The starting design is a 92-residue helical minibinder set against subunit 7 of the cytochrome b-c1 complex from Bemisia tabaci.

Target: MSVAYGRAFGRAPKFSHSLRKWAWSISGFKEYGLYHDDALHVDPIVEKALTRIPEDVRNARNHRIIRATQLSLMQRILPKEEWTTFEDDQKNRYLWKAIHDVVKEIDEENHWDKKY

Starting design: MRSEAEEIYEELVEFISEGGGDGYEEAFEIYYLLERAIDLVEFLMRNTERMLKSKGVSEEVRERLRRHLRWLKRRRARIQRIQAIVYEALFS

The binder's second helix makes most of the contacts, running from target Leu19 and Arg20 past Phe29 and Leu34 to Leu73. Its first helix meets target Phe15 and Leu19, and its third reaches target Ile26, Ser72 and Gln75. Every structure and binding outcome here is computed, not measured. Each mutant is built on and compared with the best design so far, called the reference.

## Mutant 1: L12A+R75L

Compared with the reference, L12A+R75L produces looser predicted binding. In the reference, binder Leu12 rests on target Leu19, while binder Arg75 grazes target Ile26, Ser27 and Gly28. The mutant has no reliable pose, so its contacts are unknown. Shrinking a hydrophobic side chain or removing a hydrogen-bond donor could each be costly.

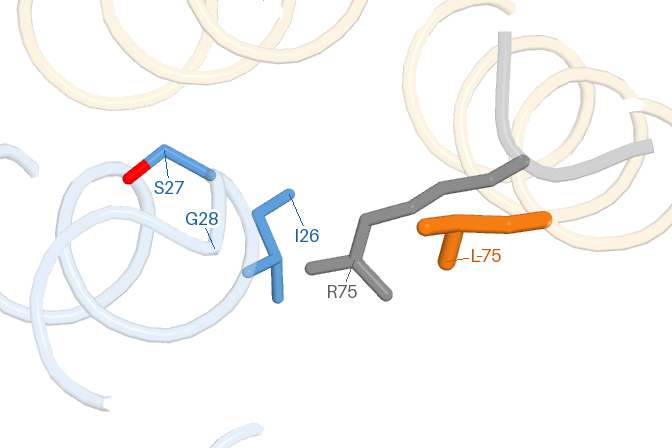
R75L near target Ile26, Ser27 and Gly28, with the mutant laid onto the earlier pose (old side chain gray, new orange, target residues blue). Here and below, any dashes link polar atoms that lie close in one sampled model; the description keeps to bonds found in a majority of the models.

## Mutant 2: E11T+L40S

Predicted affinity after E11T+L40S stands below that of the reference. Binder Glu11 originally touches target Phe15, and binder Leu40 sits against target Phe29 and Leu34. The mutant's placement is again uncertain. A small, polar serine would cover that hydrophobic pair poorly, though the edits cannot be separated.

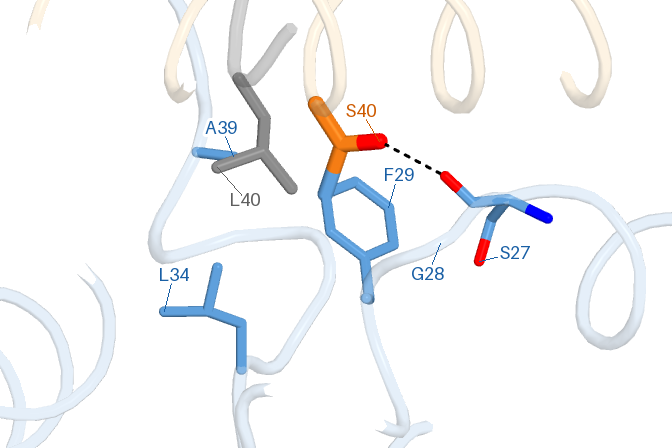
L40S beside target Phe29, Leu34 and Ala39.

## Mutant 3: L33I+R36A

What L33I+R36A does to predicted binding is strengthen it greatly. On the second helix, Ile33 keeps the leucine's contacts with target Ala23 and Trp24 but leaves Phe29. Ala36 holds target Phe29 and His36, giving up the arginine's reach to Ala39 and Leu40. Binder Asp39 gains a hydrogen bond to the backbone of target His41, while binder Glu11 leaves target Phe15. Removing a bulky charge may let the helix settle better. Both edits enter the reference.

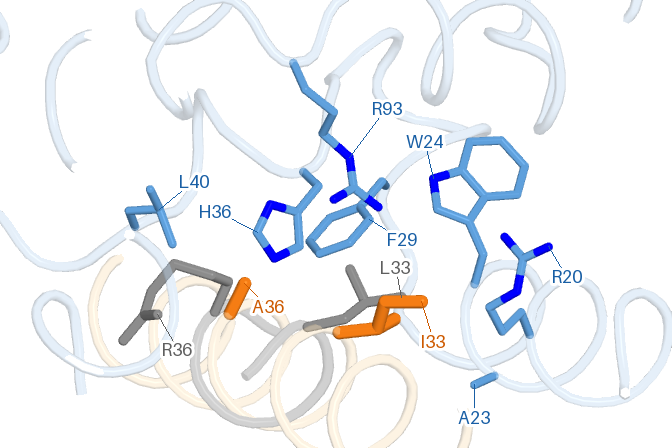
L33I+R36A among target Ala23, Trp24, Phe29 and His36.

## Mutant 4: Y32N+R75H

For Y32N+R75H, the predicted call is much reduced binding. Binder residue 32 trades contact with target Ala4 for Val3. On the third helix, Arg75 hydrogen-bonds to the backbone of target Ile26 in the reference, whereas His75 only brushes Ile26 and Ser27. Histidine may be too short to make that bond.

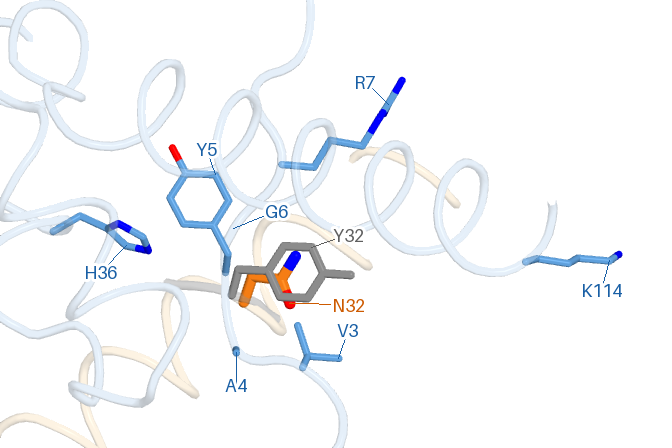
Y32N near target Val3, Ala4 and Tyr5.

## Mutant 5: G19H+E29Q+I30V+V61R

Against the reference, G19H+E29Q+I30V+V61R produces tighter predicted binding. Binder His19 reaches target Phe15, where glycine had no stable contact. Binder Gln29 stays on target Arg20 and exchanges a salt bridge with Arg93 for packing against Trp96. Binder Val30 keeps target Leu19 and Arg20 but releases Ala23, and binder Arg61 just reaches target Leu73. Binder Asp22 also meets target Lys14. The new aromatic contacts may help, but no edit is isolated. All four carry forward.

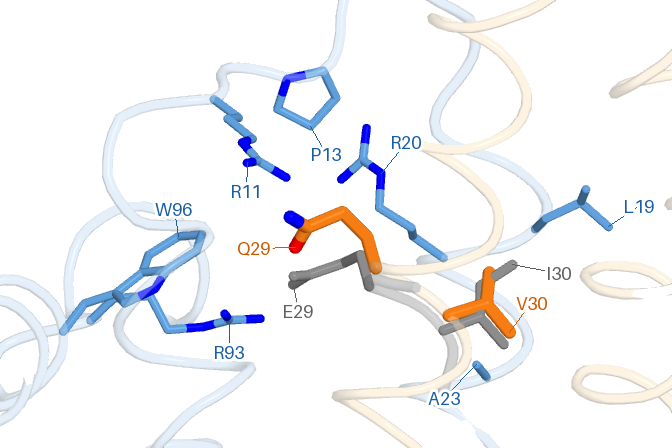
E29Q+I30V near target Leu19, Arg20, Arg93 and Trp96.

## Mutant 6: Y32N+E35M

Modelled affinity after Y32N+E35M stands about level with that of the reference, which is retained. Binder Tyr32 lies on target Ala4, Tyr5 and Ala8 and bonds through its backbone to His36, whereas Asn32 only skims His36. Binder residue 35 loses target Met1. New contacts, including binder Glu26 with target Leu19, may compensate. Asn32 is tolerated here, which points toward R75H in mutant 4, although that reference was different.

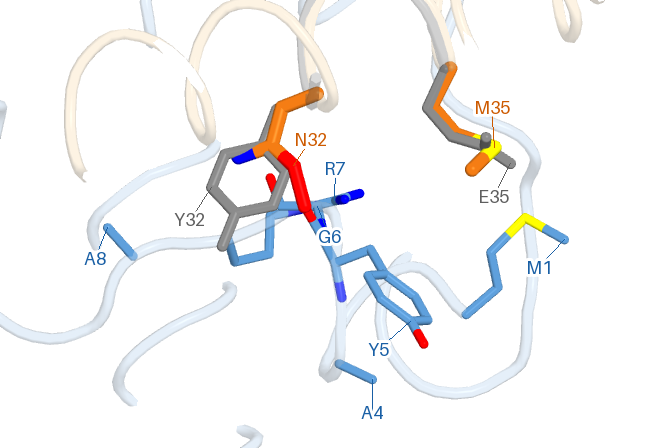
Y32N+E35M beside target Met1, Ala4, Tyr5 and Ala8.

## Mutant 7: D39E+L40R+L65F+I79M

D39E+L40R+L65F+I79M is predicted to weaken binding sharply, and no dependable pose emerges. In the reference, binder Asp39 bonds to the backbone of target His41 and binder Leu40 covers target Phe29 and Leu34, while binder Leu65 and Ile79 make only glancing contacts. A charge on that hydrophobic patch is a plausible cause, consistent with the loss seen with polar Ser40.

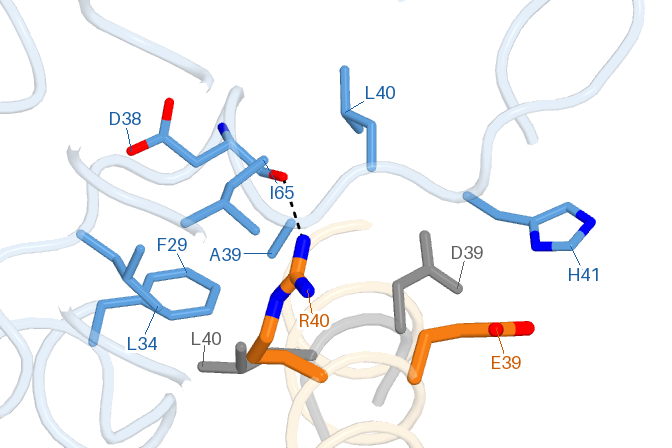
L40R+D39E near target Phe29, Leu34 and His41.

## Mutant 8: D22G+Y32R

The predicted call on D22G+Y32R is essentially unchanged binding, so the reference stays. Binder Gly22 gives up the aspartate's salt bridge with target Lys14 and its contact with Phe15. Binder Arg32 leaves target Ala4, Tyr5 and Ala8. Either these contacts add little, or gains at target Leu19 and Ile26 offset them.

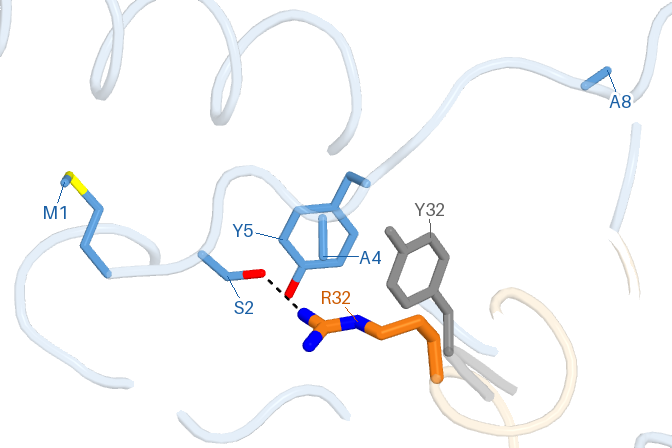
Y32R near target Ala4, Tyr5 and Ala8.

## Mutant 9: I33E+L65I+R75Y+R78Y

Relative to the reference, I33E+L65I+R75Y+R78Y produces far looser predicted binding. Binder Ile33 fits against target Arg20, Ala23 and Trp24. Glu33 instead forms salt bridges with target Arg20 and Arg93 but lies near the like charge of Asp89. Binder Tyr75 preserves the bond to target Ile26, Ile65 remains marginal, and Tyr78 has no lasting contact. The salt bridges probably fail to repay the lost hydrophobic packing, although losing Arg75 may also matter.

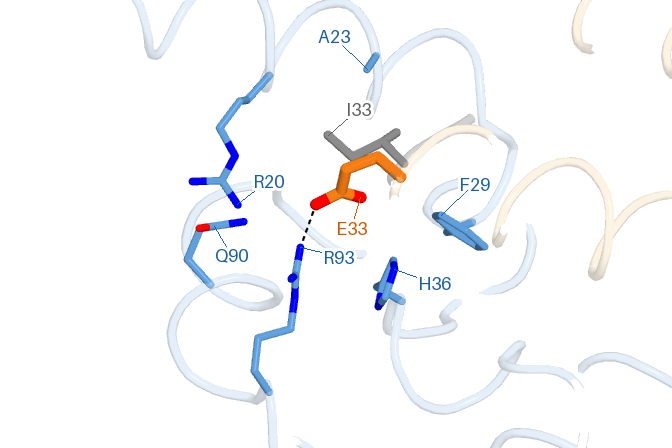
I33E near target Arg20, Ala23 and Arg93, with the old binder laid onto the new pose.

## Mutant 10: E26D+L40I+N47Q+R64S

Predicted affinity after E26D+L40I+N47Q+R64S falls below that of the reference. Binder Asp26 keeps the salt bridge with target Arg20, but its packing shifts to Pro13. Binder Ile40 and Gln47 retain their predecessors' partners, and Ser64 gains hydrogen bonds to target Gln75. Binder Ile33 loses target Trp24 and binder Ala36 loses target Phe29. With gains and losses mixed, the contacts do not clearly explain the decline.

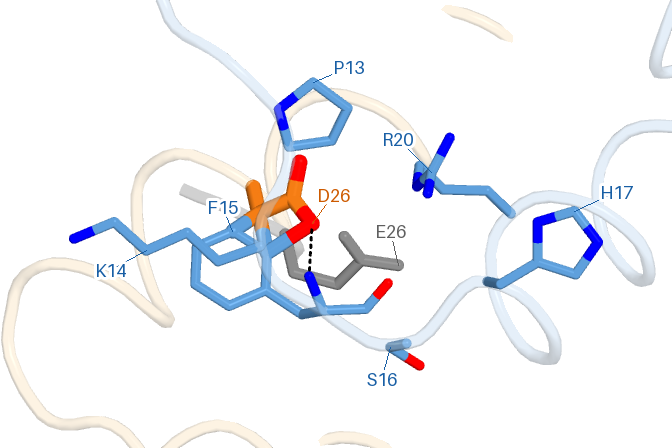
E26D near target Pro13 and Arg20.

## Mutant 11: H68L+R78W

What H68L+R78W does to modelled binding is weaken it severely. On the third helix, His68 hydrogen-bonds to both the side chain and backbone of target Ser72 and leans on Gln75. Leucine cannot make those bonds and hardly reaches either residue. Binder Trp78 packs more fully on target Ile26 than the arginine did, so the lost polar anchor is the likelier cause.

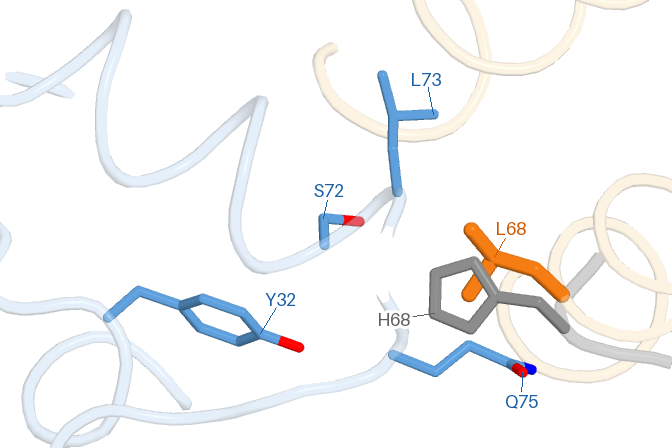
H68L beside target Ser72 and Gln75.

## Mutant 12: E4D+E25Q

For E4D+E25Q, the predicted call is reduced binding. Binder residue 4 loses a faint contact with target Trp22. Binder Glu25 rests against target Arg11, whereas Gln25 only grazes it and Ala8. Removing a negative charge beside arginine could cost something, but these small changes leave the cause uncertain.

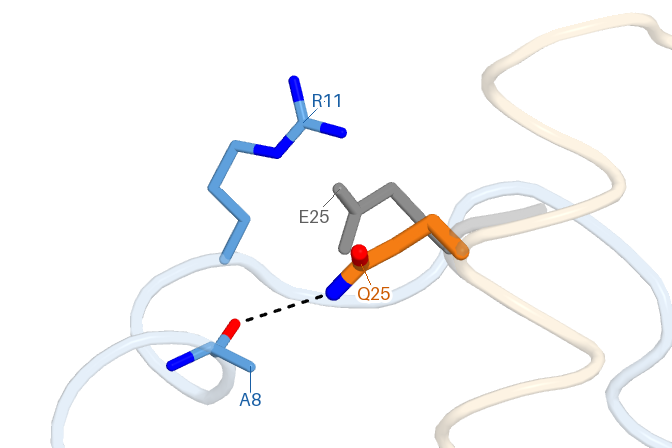
E25Q near target Ala8 and Arg11.

## Mutant 13: Y32V+A37N

Compared with the reference, Y32V+A37N produces much looser predicted binding. Binder Val32 keeps only target Tyr5. Binder Ala37 sits against target Ser27, and Asn37 adds contact with Phe29 and a hydrogen bond to the backbone of Gly28. Yet binder residues 30, 33 and 36 each lose a contact. Since other replacements of Tyr32 are tolerated, the larger Asn37 may be wedging the helix away.

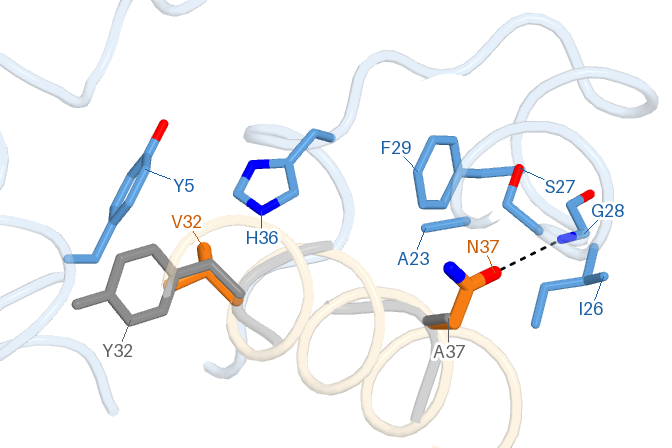
Y32V+A37N near target Tyr5, Ser27, Gly28 and Phe29.

## Mutant 14: V30D+R61L

Computed affinity after V30D+R61L stands far below that of the reference, with no trustworthy pose. In the reference, binder Val30 nestles against target Leu19 and Arg20, while binder Arg61 is peripheral. Pressing a charged aspartate against leucine is probably the greater penalty, even with an arginine nearby.

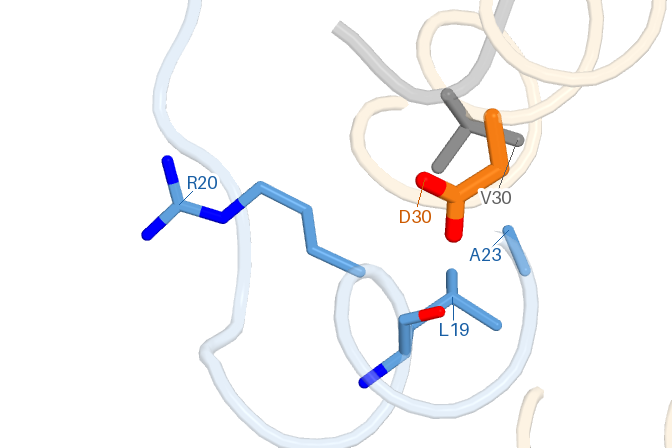
V30D beside target Leu19, Arg20 and Ala23.

## Mutant 15: E25N+Y32F

E25N+Y32F leaves predicted binding about as it is, and neither edit is kept. Binder Phe32 preserves the tyrosine's contacts and adds target Met1, so the hydroxyl appears dispensable. Binder Asn25 only skims target Arg11. Losing the Glu25 charge is therefore not always costly, which tempers that explanation for mutant 12.

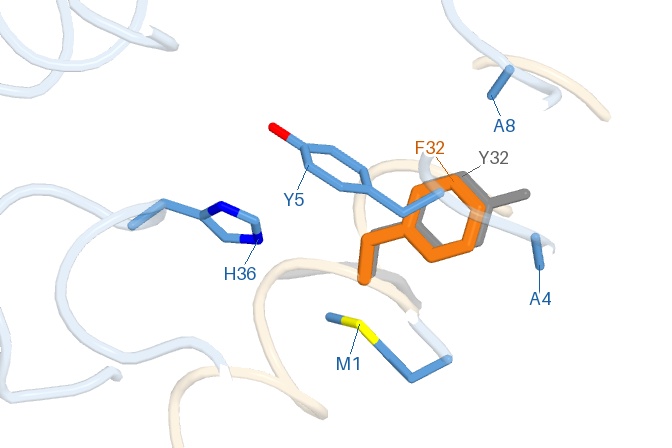
Y32F among target Met1, Ala4, Tyr5, Ala8 and His36.

## Mutant 16: F15E+E35V

The predicted call on F15E+E35V is no real change, and the reference stands. On the first helix, residue 15 gives up an aromatic contact with target Phe15 and, as glutamate, lies against target Leu19. Binder Val35 still touches target Met1. One contact may simply substitute for the other.

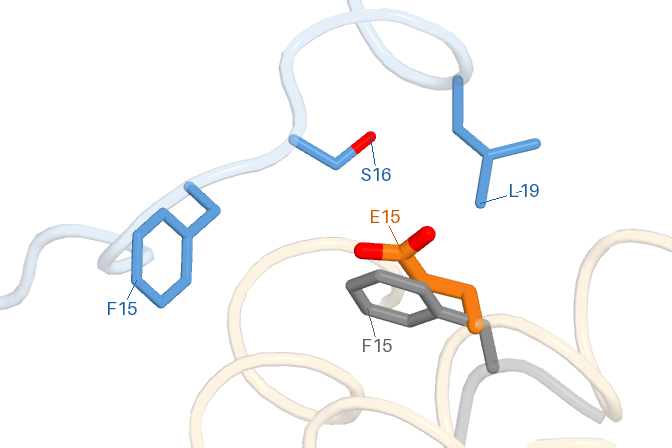
F15E near target Phe15, Ser16 and Leu19.

## Mutant 17: L12F+F15E

Against the reference, L12F+F15E produces tighter predicted binding. Binder Leu12 by now only brushes target Leu19, whereas the larger Phe12 packs against both Leu19 and Trp22. Binder Glu15 touches target Leu19 and hydrogen-bonds to Ser16. Binder Asp22 and Glu25 gain contact with target Pro13. F15E brought no gain alongside E35V, so Phe12 is the likelier driver, though the pair may cooperate. Both edits are kept.

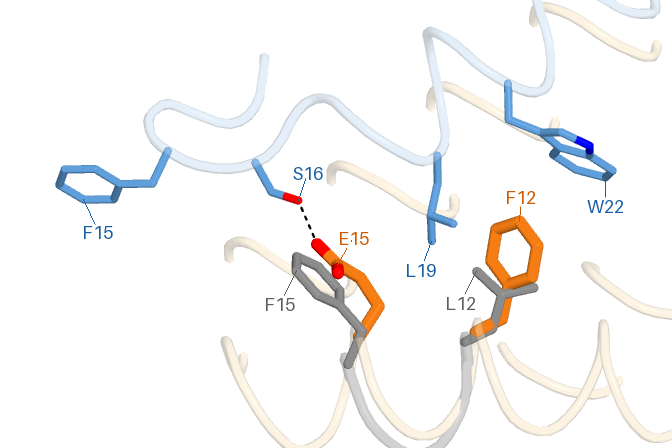
F15E+L12F beside target Phe15, Ser16, Leu19 and Trp22.

## What the target wants

The best design is mutant 17, which carries L12F+F15E+G19H+E29Q+I30V+L33I+R36A+V61R. Its modelled interface is confident, and its predicted binding is far stronger than that of the starting design.

Final design: MRSEAEEIYEEFVEEISEHGGDGYEEAFQVYYILEAAIDLVEFLMRNTERMLKSKGVSEERRERLRRHLRWLKRRRARIQRIQAIVYEALFS

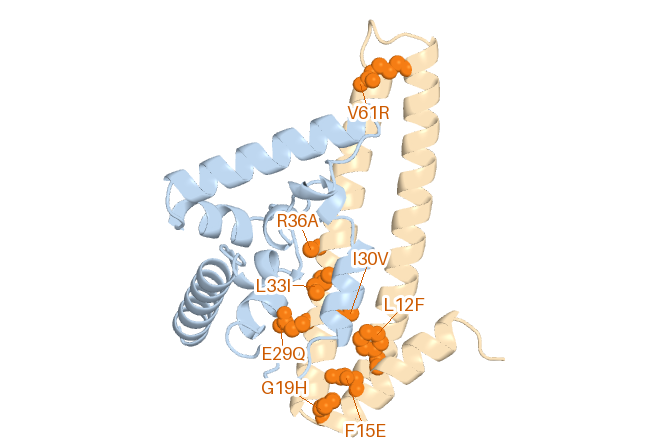
The final complex, with the target pale blue, the binder pale orange and side chains that differ from the start as orange spheres.

The predictions favor a hydrophobic face on the binder's second helix: Val30 and Ile33 against target Leu19, Arg20 and Ala23, and Leu40 against target Phe29 and Leu34. They favor small side chains at binder positions 36 and 37, and an aromatic at position 12 to cover target Leu19 and Trp22.

Around this face, the favored designs keep polar partners: binder Glu26 for target Arg20, Asp39 for the backbone of target His41, His68 for target Ser72, and Arg75 for the backbone of target Ile26. Binder positions 15, 22, 32 and 35 appear more permissive.

The predictions argue against charges at binder positions 30, 33 and 40, serine at 40, extra bulk at 37, and replacing His68 or Arg75. Because every mutant combines edits, these preferences remain inferences. Across them, an added salt bridge or hydrogen bond does not appear to make up for disturbed packing along the central helix.